# Mutating a minibinder against an Alistipes PepSY-like protein

The target was a PepSY-like domain-containing protein from Alistipes.

Target sequence: MKKIILVLACAFGALALNAQTEKVVFGKMPKSAQEFVQTYFAKENVQDVELNRDDKSEKYTVSFANGNQVVFDNSGDWTEINMKVGPVPANVVPANIKAHVSNNYSKYQIVQMMQNDKGYQVKLSNGTDLYYDKDGNILKTSD

Starting binder sequence: DSSSLSSSEKQEIKQIIREIFNKIEDYLEKLIEKEKKKGKKGKKAKELLLKIANIAYNIKQNMLNIVDEA

Here is the predicted structure of the unmutated complex.
Amino acid sequence: MKKIILVLACAFGALALNAQTEKVVFGKMPKSAQEFVQTYFAKENVQDVELNRDDKSEKYTVSFANGNQVVFDNSGDWTEINMKVGPVPANVVPANIKAHVSNNYSKYQIVQMMQNDKGYQVKLSNGTDLYYDKDGNILKTSD
Amino acid sequence: DSSSLSSSEKQEIKQIIREIFNKIEDYLEKLIEKEKKKGKKGKKAKELLLKIANIAYNIKQNMLNIVDEA
Repeated sequence: MKKIILVLACAFGALALNAQTEKVVFGKMPKSAQEFVQTYFAKENVQDVELNRDDKSEKYTVSFANGNQVVFDNSGDWTEINMKVGPVPANVVPANIKAHVSNNYSKYQIVQMMQNDKGYQVKLSNGTDLYYDKDGNILKTSD
Repeated sequence: DSSSLSSSEKQEIKQIIREIFNKIEDYLEKLIEKEKKKGKKGKKAKELLLKIANIAYNIKQNMLNIVDEA
């Protein structure tokens, strides 16, 4: 009895209680997120802005018409950049990371970045993952 | 040739564009909130208004970019 109830609660709880997604206007985002998009993605057409809420977080996902995407936390700081077209804008990339990639992986472009309080994860156009601390020092690579 | 815009002329034109489109976007947001309050009855109108608001934002940014390039 408890196992059946737990399975049903997980199935419906995941759909009903843990996440909400709402399309919002661009101006609903924190000002810092709006300014980031207007500065670094100025020529890209916004297709959707989604507000995603769950029990512990609130984040905004900007989807551009070309398939590029930027995710912001509730404070308006970017946490994820996913590029389908072109590389991550160079001016977004921390200088140490940009230098390390250009010196050691000059054939490839940065196509995805994620960040949190511990550092950065960078994905290159050949599928390589690179990990850096918050100061931009290389921590490890993947194949 | 005397056809280029000065930096001060560019900023004046950009400010006019922002003023016009910010008013349009603000009004659309009010309409979106009104339709959101209708629940399911307002869903289609809200979705249309959201698309229009995104188009208005994109037009504003494109016009600002054109002015910068002049």

Every structure and binding change below came from a model's prediction for that variant, not from measurement.

## Glu29 to Phe

Mutating Glu29 to Phe in the binder's first helix was expected to hurt, so the starting design remained the baseline. Both side chains rested against target Val25, and binder Tyr57 picked up a contact with target Gln38. An aromatic ring beside a valine looks reasonable, and these contacts did not explain the loss.

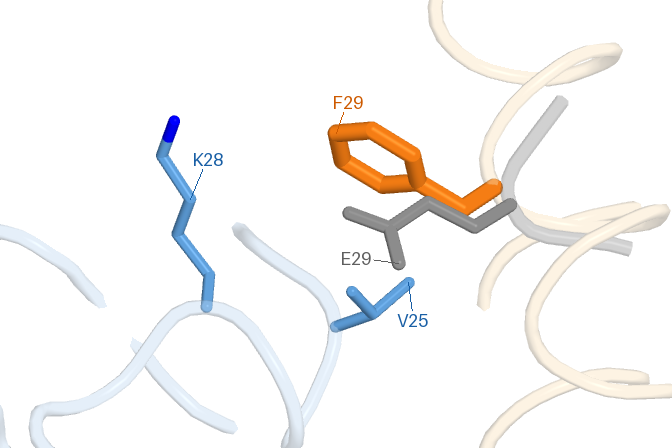
Binder Glu29 to Phe near target Val25 and Lys28, with the old side chain in gray, the new one in orange and target residues in blue. These views use one predicted model apiece and draw its polar contacts as dashes; the text follows the consensus of the predictions, so the two can differ.

## Leu50 to Tyr

With Leu50 to Tyr, in the second helix, the binder was less likely to bind, by the model, and the mutation was dropped. Leucine lay along target Lys23, Val24 and Val25. Tyrosine kept those contacts and added hydrogen bonds to the backbone of target Val24 and Val49, while binder Tyr57 again reached target Gln38. The larger ring may have carried a cost in fit, though the contacts showed none.

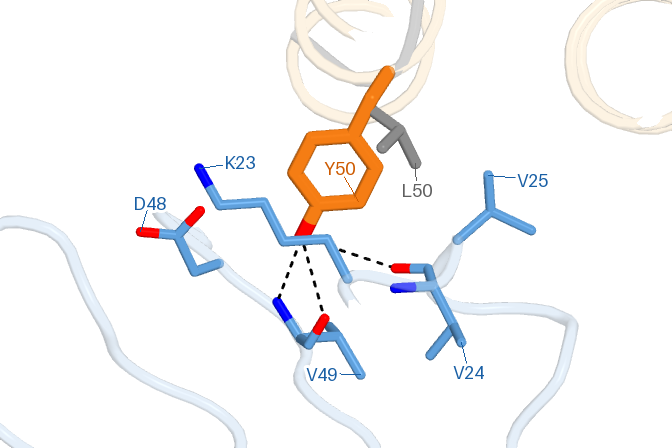
Binder Leu50 to Tyr, with target Lys23, Val24, Val25, Asp48 and Val49.

## Glu29 to Ile

The binder mutation Glu29 to Ile was expected to hurt and was not kept. Isoleucine touched target Val25 just as glutamate had. Since an aromatic and a branched hydrophobic residue had both lost while keeping that contact, the glutamate's charge or polarity probably mattered.

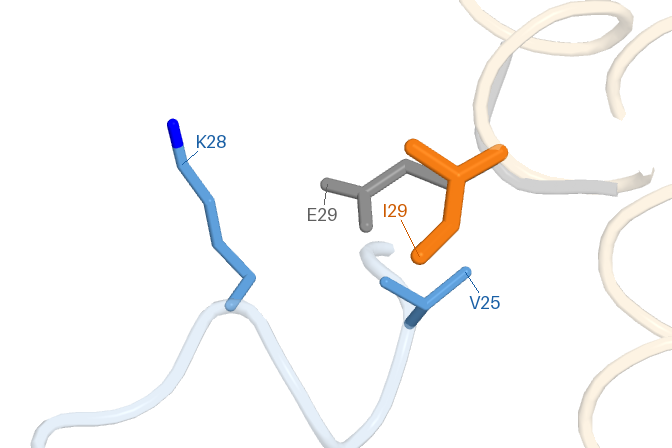
Binder Glu29 to Ile beside target Val25 and Lys28.

## Glu29 to Ala, Ile32 to Val, Tyr57 to Phe and Asn58 to Pro

A variant combining Glu29 to Ala, Ile32 to Val, Tyr57 to Phe and Asn58 to Pro was far less likely to bind, by the model, and the baseline stood. It could not be placed reliably on the target. Previously, binder Glu29 and, marginally, Ile32 had met target Val25, while binder Tyr57 sat against target Phe26 and Val46. Binder Asn58 had contacted target Asn45 and hydrogen bonded to the backbone of target Val46. Proline is a natural suspect because it disrupts helices and cannot make that bond, but no single mutation was isolated.

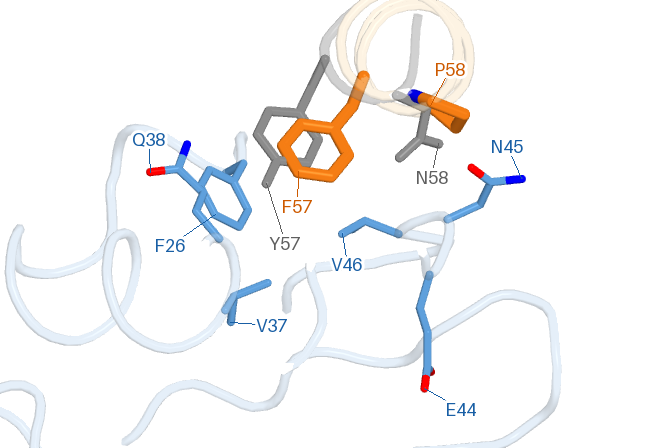
Binder Tyr57 to Phe and Asn58 to Pro, overlaid on the baseline pose near target Phe26, Gln38, Asn45 and Val46.

## Asn58 to Leu

On its own, Asn58 to Leu in the binder's second helix was expected to hurt badly, and it was discarded. No convincing bound arrangement emerged. Leucine is close to asparagine in size but lacks the amide, which suggests that the hydrogen bond to the target's Val46 backbone helped hold the helix in place.

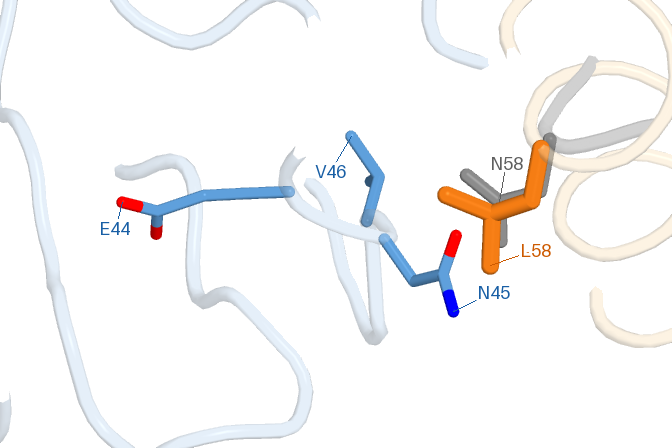
Binder Asn58 to Leu, superimposed on the baseline pose beside target Glu44, Asn45 and Val46.

## Lys36 to Tyr, Tyr57 to Leu, Gln61 to Ser and Asn62 to Thr

Together, Lys36 to Tyr, Tyr57 to Leu, Gln61 to Ser and Asn62 to Thr made the binder much less likely to bind, by the model. None was carried forward, and the variant's position on the target was uncertain.

The mutations removed the charge behind binder Lys36's salt bridge to target Glu22, along with the ring that had met target Phe26 and Val46. The other two positions had been peripheral, with binder Gln61 grazing target Gln38 and Ala42, and binder Asn62 grazing target Asn45. The blame could not be divided among the four.

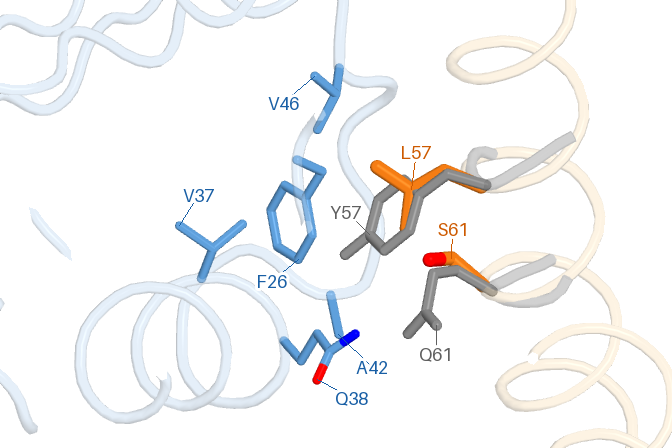
Binder Tyr57 to Leu and Gln61 to Ser, with target Phe26, Val37, Gln38, Ala42 and Val46.

## Asn62 to His

Changing binder Asn62 to His was expected to make little difference, so the baseline kept asparagine. This second-helix residue had only brushed target Asn45, and histidine found no consistent partner. There was apparently little to lose here.

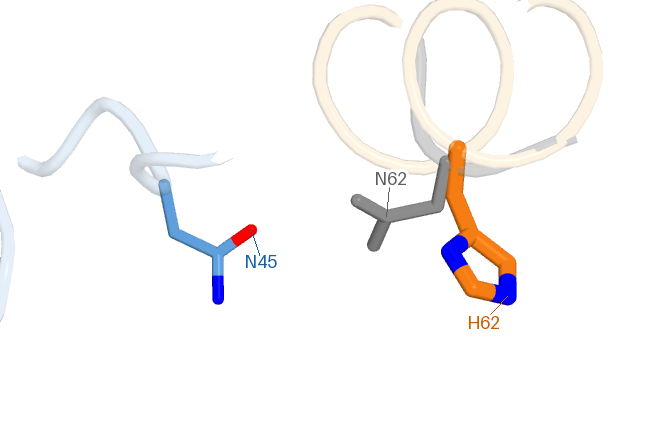
Binder Asn62 to His next to target Asn45.

## Asn65 to Tyr

Near the end of the binder's second helix, Asn65 to Tyr was expected to hurt and was left behind. Asparagine had hydrogen bonded to the backbone of target Ala42, whereas tyrosine leaned on target Lys43. Binder Tyr57 gained contact with target Gln38, but the salt bridge from binder Glu69 to target Lys43 disappeared. The bulky ring may have interfered with that charge pair.

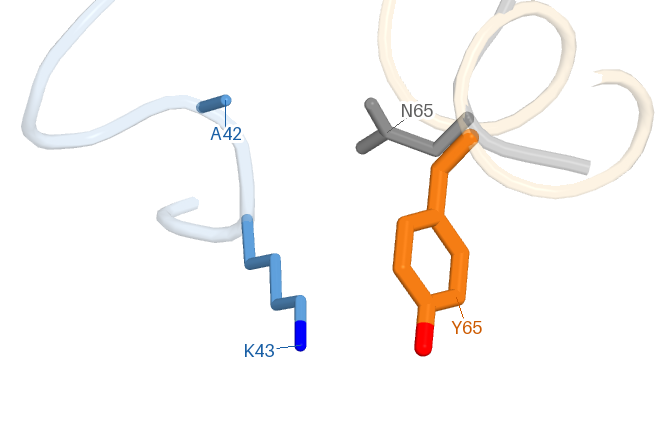
Binder Asn65 to Tyr, with target Ala42 and Lys43.

## Gln61 to Met

By the model, Gln61 to Met in the second helix made the binder more likely to bind, and this variant became the baseline. Glutamine had hardly reached target Gln38 and Ala42, but methionine settled against both. Binder Tyr57, a turn away, also gained contact with target Gln38. That gain had appeared in losing variants too, so the likelier explanation was methionine itself, whose flexible, nonpolar chain suits an alanine methyl group and the carbon stem of a glutamine.

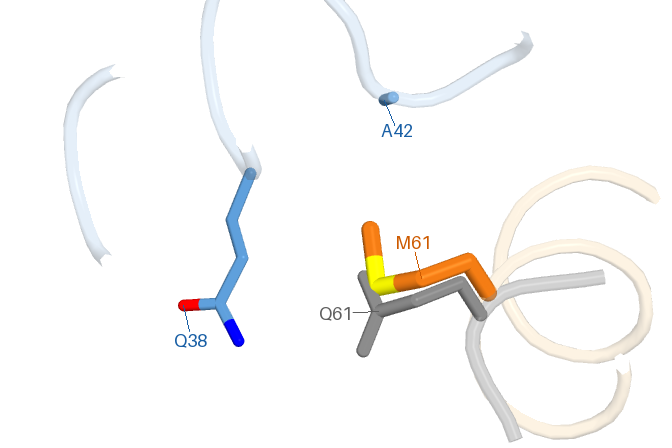
Binder Gln61 to Met alongside target Gln38 and Ala42.

## Ala53 to Ser

Ala53 to Ser, also in the binder's second helix, was expected to help and joined Met61 in the baseline. Alanine and serine each made only glancing contact with target Val25, and the new hydroxyl formed no hydrogen bond to the target. The contacts left this gain unexplained.

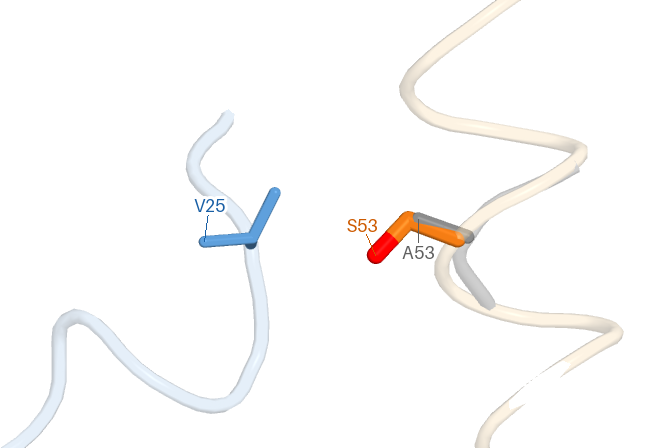
Binder Ala53 to Ser near target Val25.

## Tyr57 to Leu

The variant carrying binder Tyr57 to Leu was less likely to bind, by the model, so tyrosine stayed. In the baseline, its ring spanned target Phe26, Gln38 and Val46. Leucine held on to the two hydrophobic partners but lost Gln38, suggesting that the position called for reach as well as a nonpolar surface.

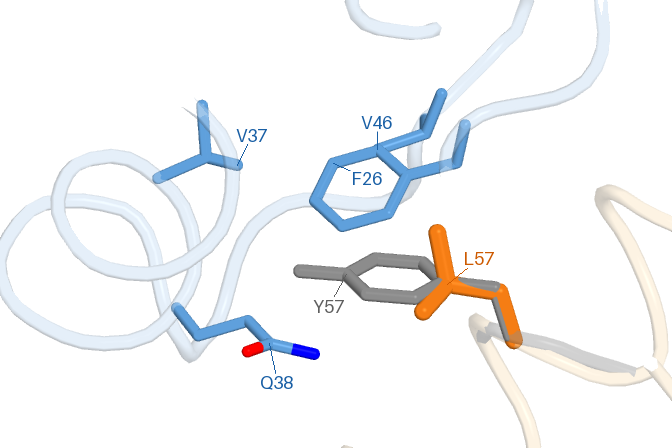
Binder Tyr57 to Leu among target Phe26, Val37, Gln38 and Val46.

## Asn65 to Val

Binder Asn65 to Val was expected neither to help nor to hurt, and the baseline was unchanged. Valine traded the hydrogen bond to target Ala42's backbone for contact with target Lys43. Tyrosine had made the same trade, but valine preserved binder Glu69's salt bridge to that lysine. The comparison suggests that the hydrogen bond was replaceable, and that tyrosine's trouble lay in its bulk or the lost salt bridge.

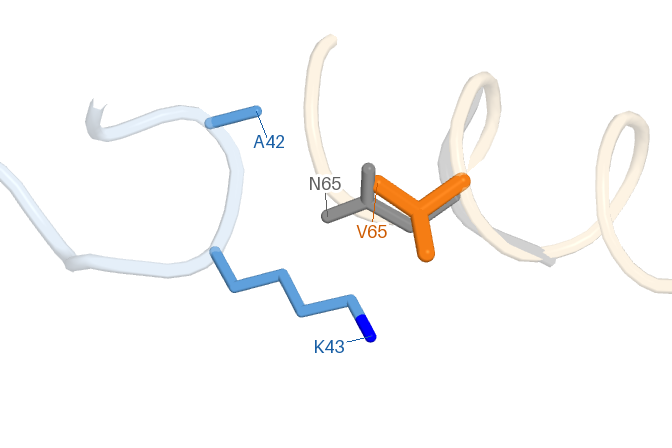
Binder Asn65 to Val beside target Ala42 and Lys43.

## Met61 to Leu

Going from Met61 to Leu left the binder far less likely to bind, by the model, and methionine was retained. Where methionine had nestled against target Gln38 and Ala42, the leucine variant gave no trustworthy complex to inspect. Hydrophobicity alone was evidently not enough. Both glutamine and methionine had been accommodated, so leucine's earlier branching may have been a poor fit for the space.

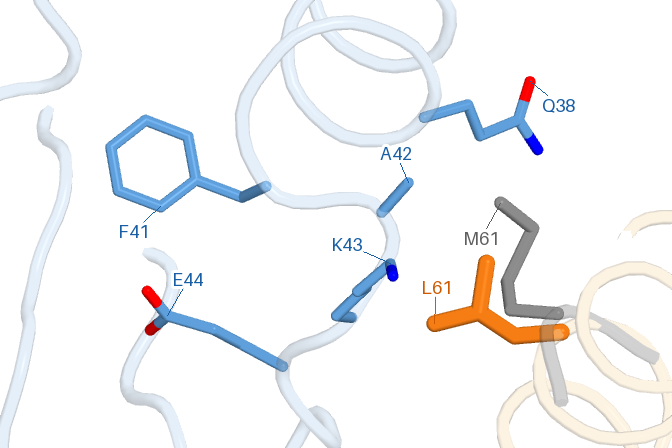
Binder Met61 to Leu, with target Gln38, Phe41, Ala42, Lys43 and Glu44.

## Asn54 to Tyr

The mutation Asn54 to Tyr, in the binder's second helix, was expected to help and entered the baseline alongside Ser53 and Met61. Asparagine had hydrogen bonded to the backbone of target Gln47. Tyrosine instead bonded to the backbone of target Val24 and Val49, and lay against target Val24, Val25, Gln47, Asp48 and Val49.

It thus bridged two stretches of the target chain, plausibly by combining a broad ring with a polar tip. Tyrosine at binder position 50 had bonded to the same target residues and lost, so the benefit seemed to depend on where along the helix the ring was attached.

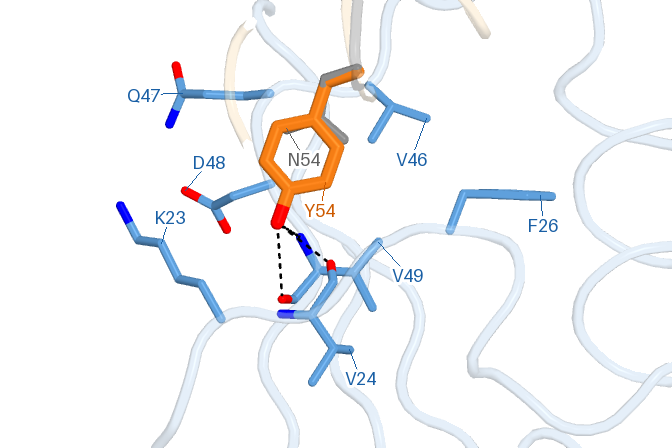
Binder Asn54 to Tyr, with target residues including Val24, Gln47, Asp48 and Val49.

## Tyr54 to Gly

Binder Tyr54 to Gly was expected to hurt severely, and the baseline kept its tyrosine. The hydrogen bonds and all of the ring's packing vanished, leaving only a faint touch on target Val46. This supported the importance of the bridging side chain, although glycine may also have destabilized the helix.

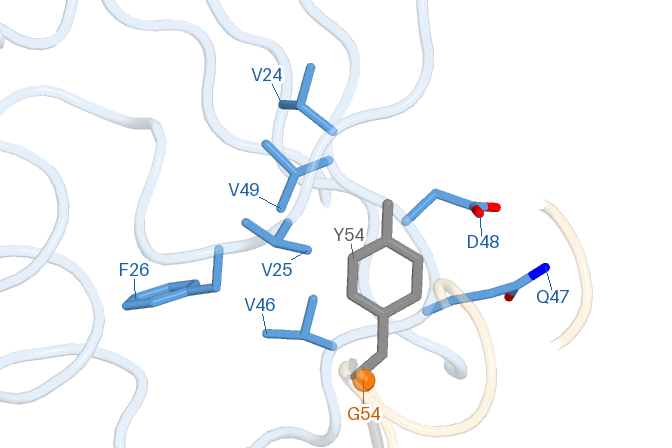
Binder Tyr54 to Gly near target Val24, Val25, Val46, Gln47, Asp48 and Val49.

## Tyr57 to Trp

With Tyr57 to Trp, the binder was much less likely to bind, by the model, and the mutation was rejected. Tyrosine had fitted against target Phe26, Gln38 and Val46, but the tryptophan variant could not be positioned with confidence. Taken with the leucine result, this suggested a size window, with leucine too short and tryptophan too bulky.

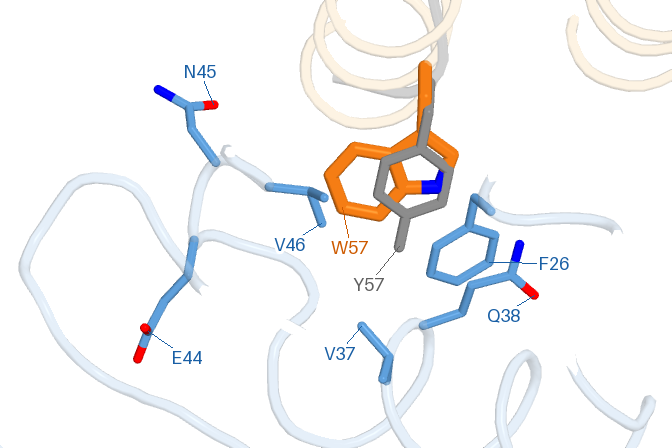
Binder Tyr57 to Trp, laid onto the baseline pose near target Phe26, Val37, Gln38 and Val46.

## Asn58 to Ile

Mutating binder Asn58 to Ile was expected to hurt greatly, so asparagine remained. As with leucine, the model found no dependable way to seat the binder. Neither side chain can reproduce asparagine's hydrogen bond to the target's Val46 backbone, and covering a polar backbone group without offering it a partner is generally costly. That was a plausible reason for both losses.

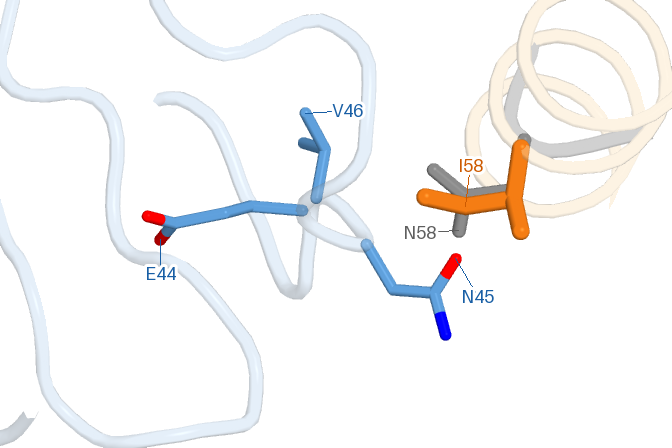
Binder Asn58 to Ile, overlaid on the baseline pose with target Glu44, Asn45 and Val46.

## Ile32 to Val, Ile59 to Thr, Asn65 to Val and Ile66 to Ala

The binder mutations Ile32 to Val, Ile59 to Thr, Asn65 to Val and Ile66 to Ala were together expected to help, and all four were kept. In the binder's first helix, position 32 still only skimmed target Val25. In the second, positions 59 and 66 had no lasting target contact before or after. Binder Val65 again exchanged the bond to target Ala42 for contact with target Lys43, and binder Ser53 now sat more fully against target Val25.

Asn65 to Val alone had been neutral in an earlier baseline, so no single mutation could be credited. The set may have subtly changed how the helices settled on the target.

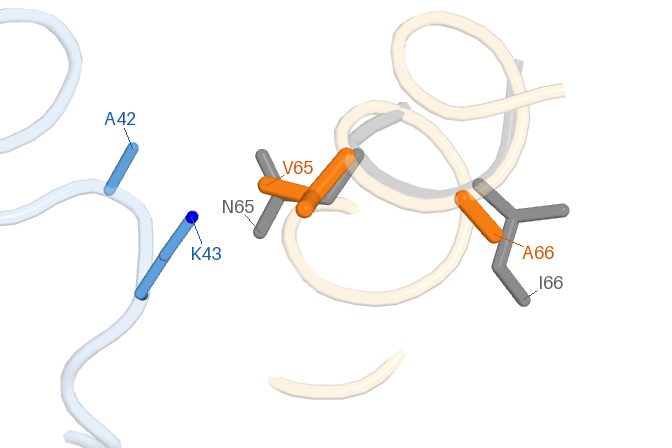
Binder Asn65 to Val and Ile66 to Ala, with target Ala42 and Lys43.

## The resulting design

That variant was the best overall and, by the model, far more likely to bind than the starting design, with a confidently predicted interface. It carried Ile32 to Val, Ala53 to Ser, Asn54 to Tyr, Ile59 to Thr, Gln61 to Met, Asn65 to Val and Ile66 to Ala.

Final binder sequence: DSSSLSSSEKQEIKQIIREIFNKIEDYLEKLVEKEKKKGKKGKKAKELLLKISYIAYNTKMNMLVAVDEA

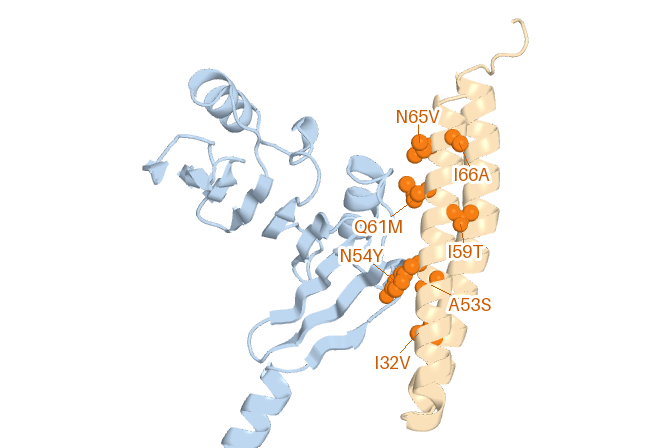
The whole final complex, with the target in pale blue, the binder in pale orange and side chains that differ from the start as orange spheres.

## What this target wants from a binder

The predictions favored an interface carried by one face of the binder's second helix, chiefly positions 54, 57, 58 and 61. Position 54 did best with tyrosine, linking the backbones of target Val24 and Val49. Position 57 also preferred tyrosine, spanning target Phe26, Gln38 and Val46. Position 58 favored asparagine's small polar amide, bonded to the target's Val46 backbone, and position 61 an unbranched methionine against target Gln38 and Ala42.

Around that core, the predictions favored binder Leu50 and Ser53 beside target Val25, tolerated asparagine or valine at binder position 65, and kept complementary charges at the edges. Binder Lys36 paired with target Glu22, and binder Glu69 with target Lys43. In the final complex, binder Glu29 and Glu33 both formed salt bridges with target Lys28, which may explain the earlier preference for Glu29.

The binder changes most strongly disfavored were hydrophobic replacements for Asn58, glycine at 54, tryptophan at 57 and leucine at 61. The model also disfavored leucine at 57, phenylalanine or isoleucine at 29, and tyrosine at 50 or 65. Added bulk or extra contacts did not reliably improve predicted binding, which seemed to depend on matching each side chain's shape and polarity to its site.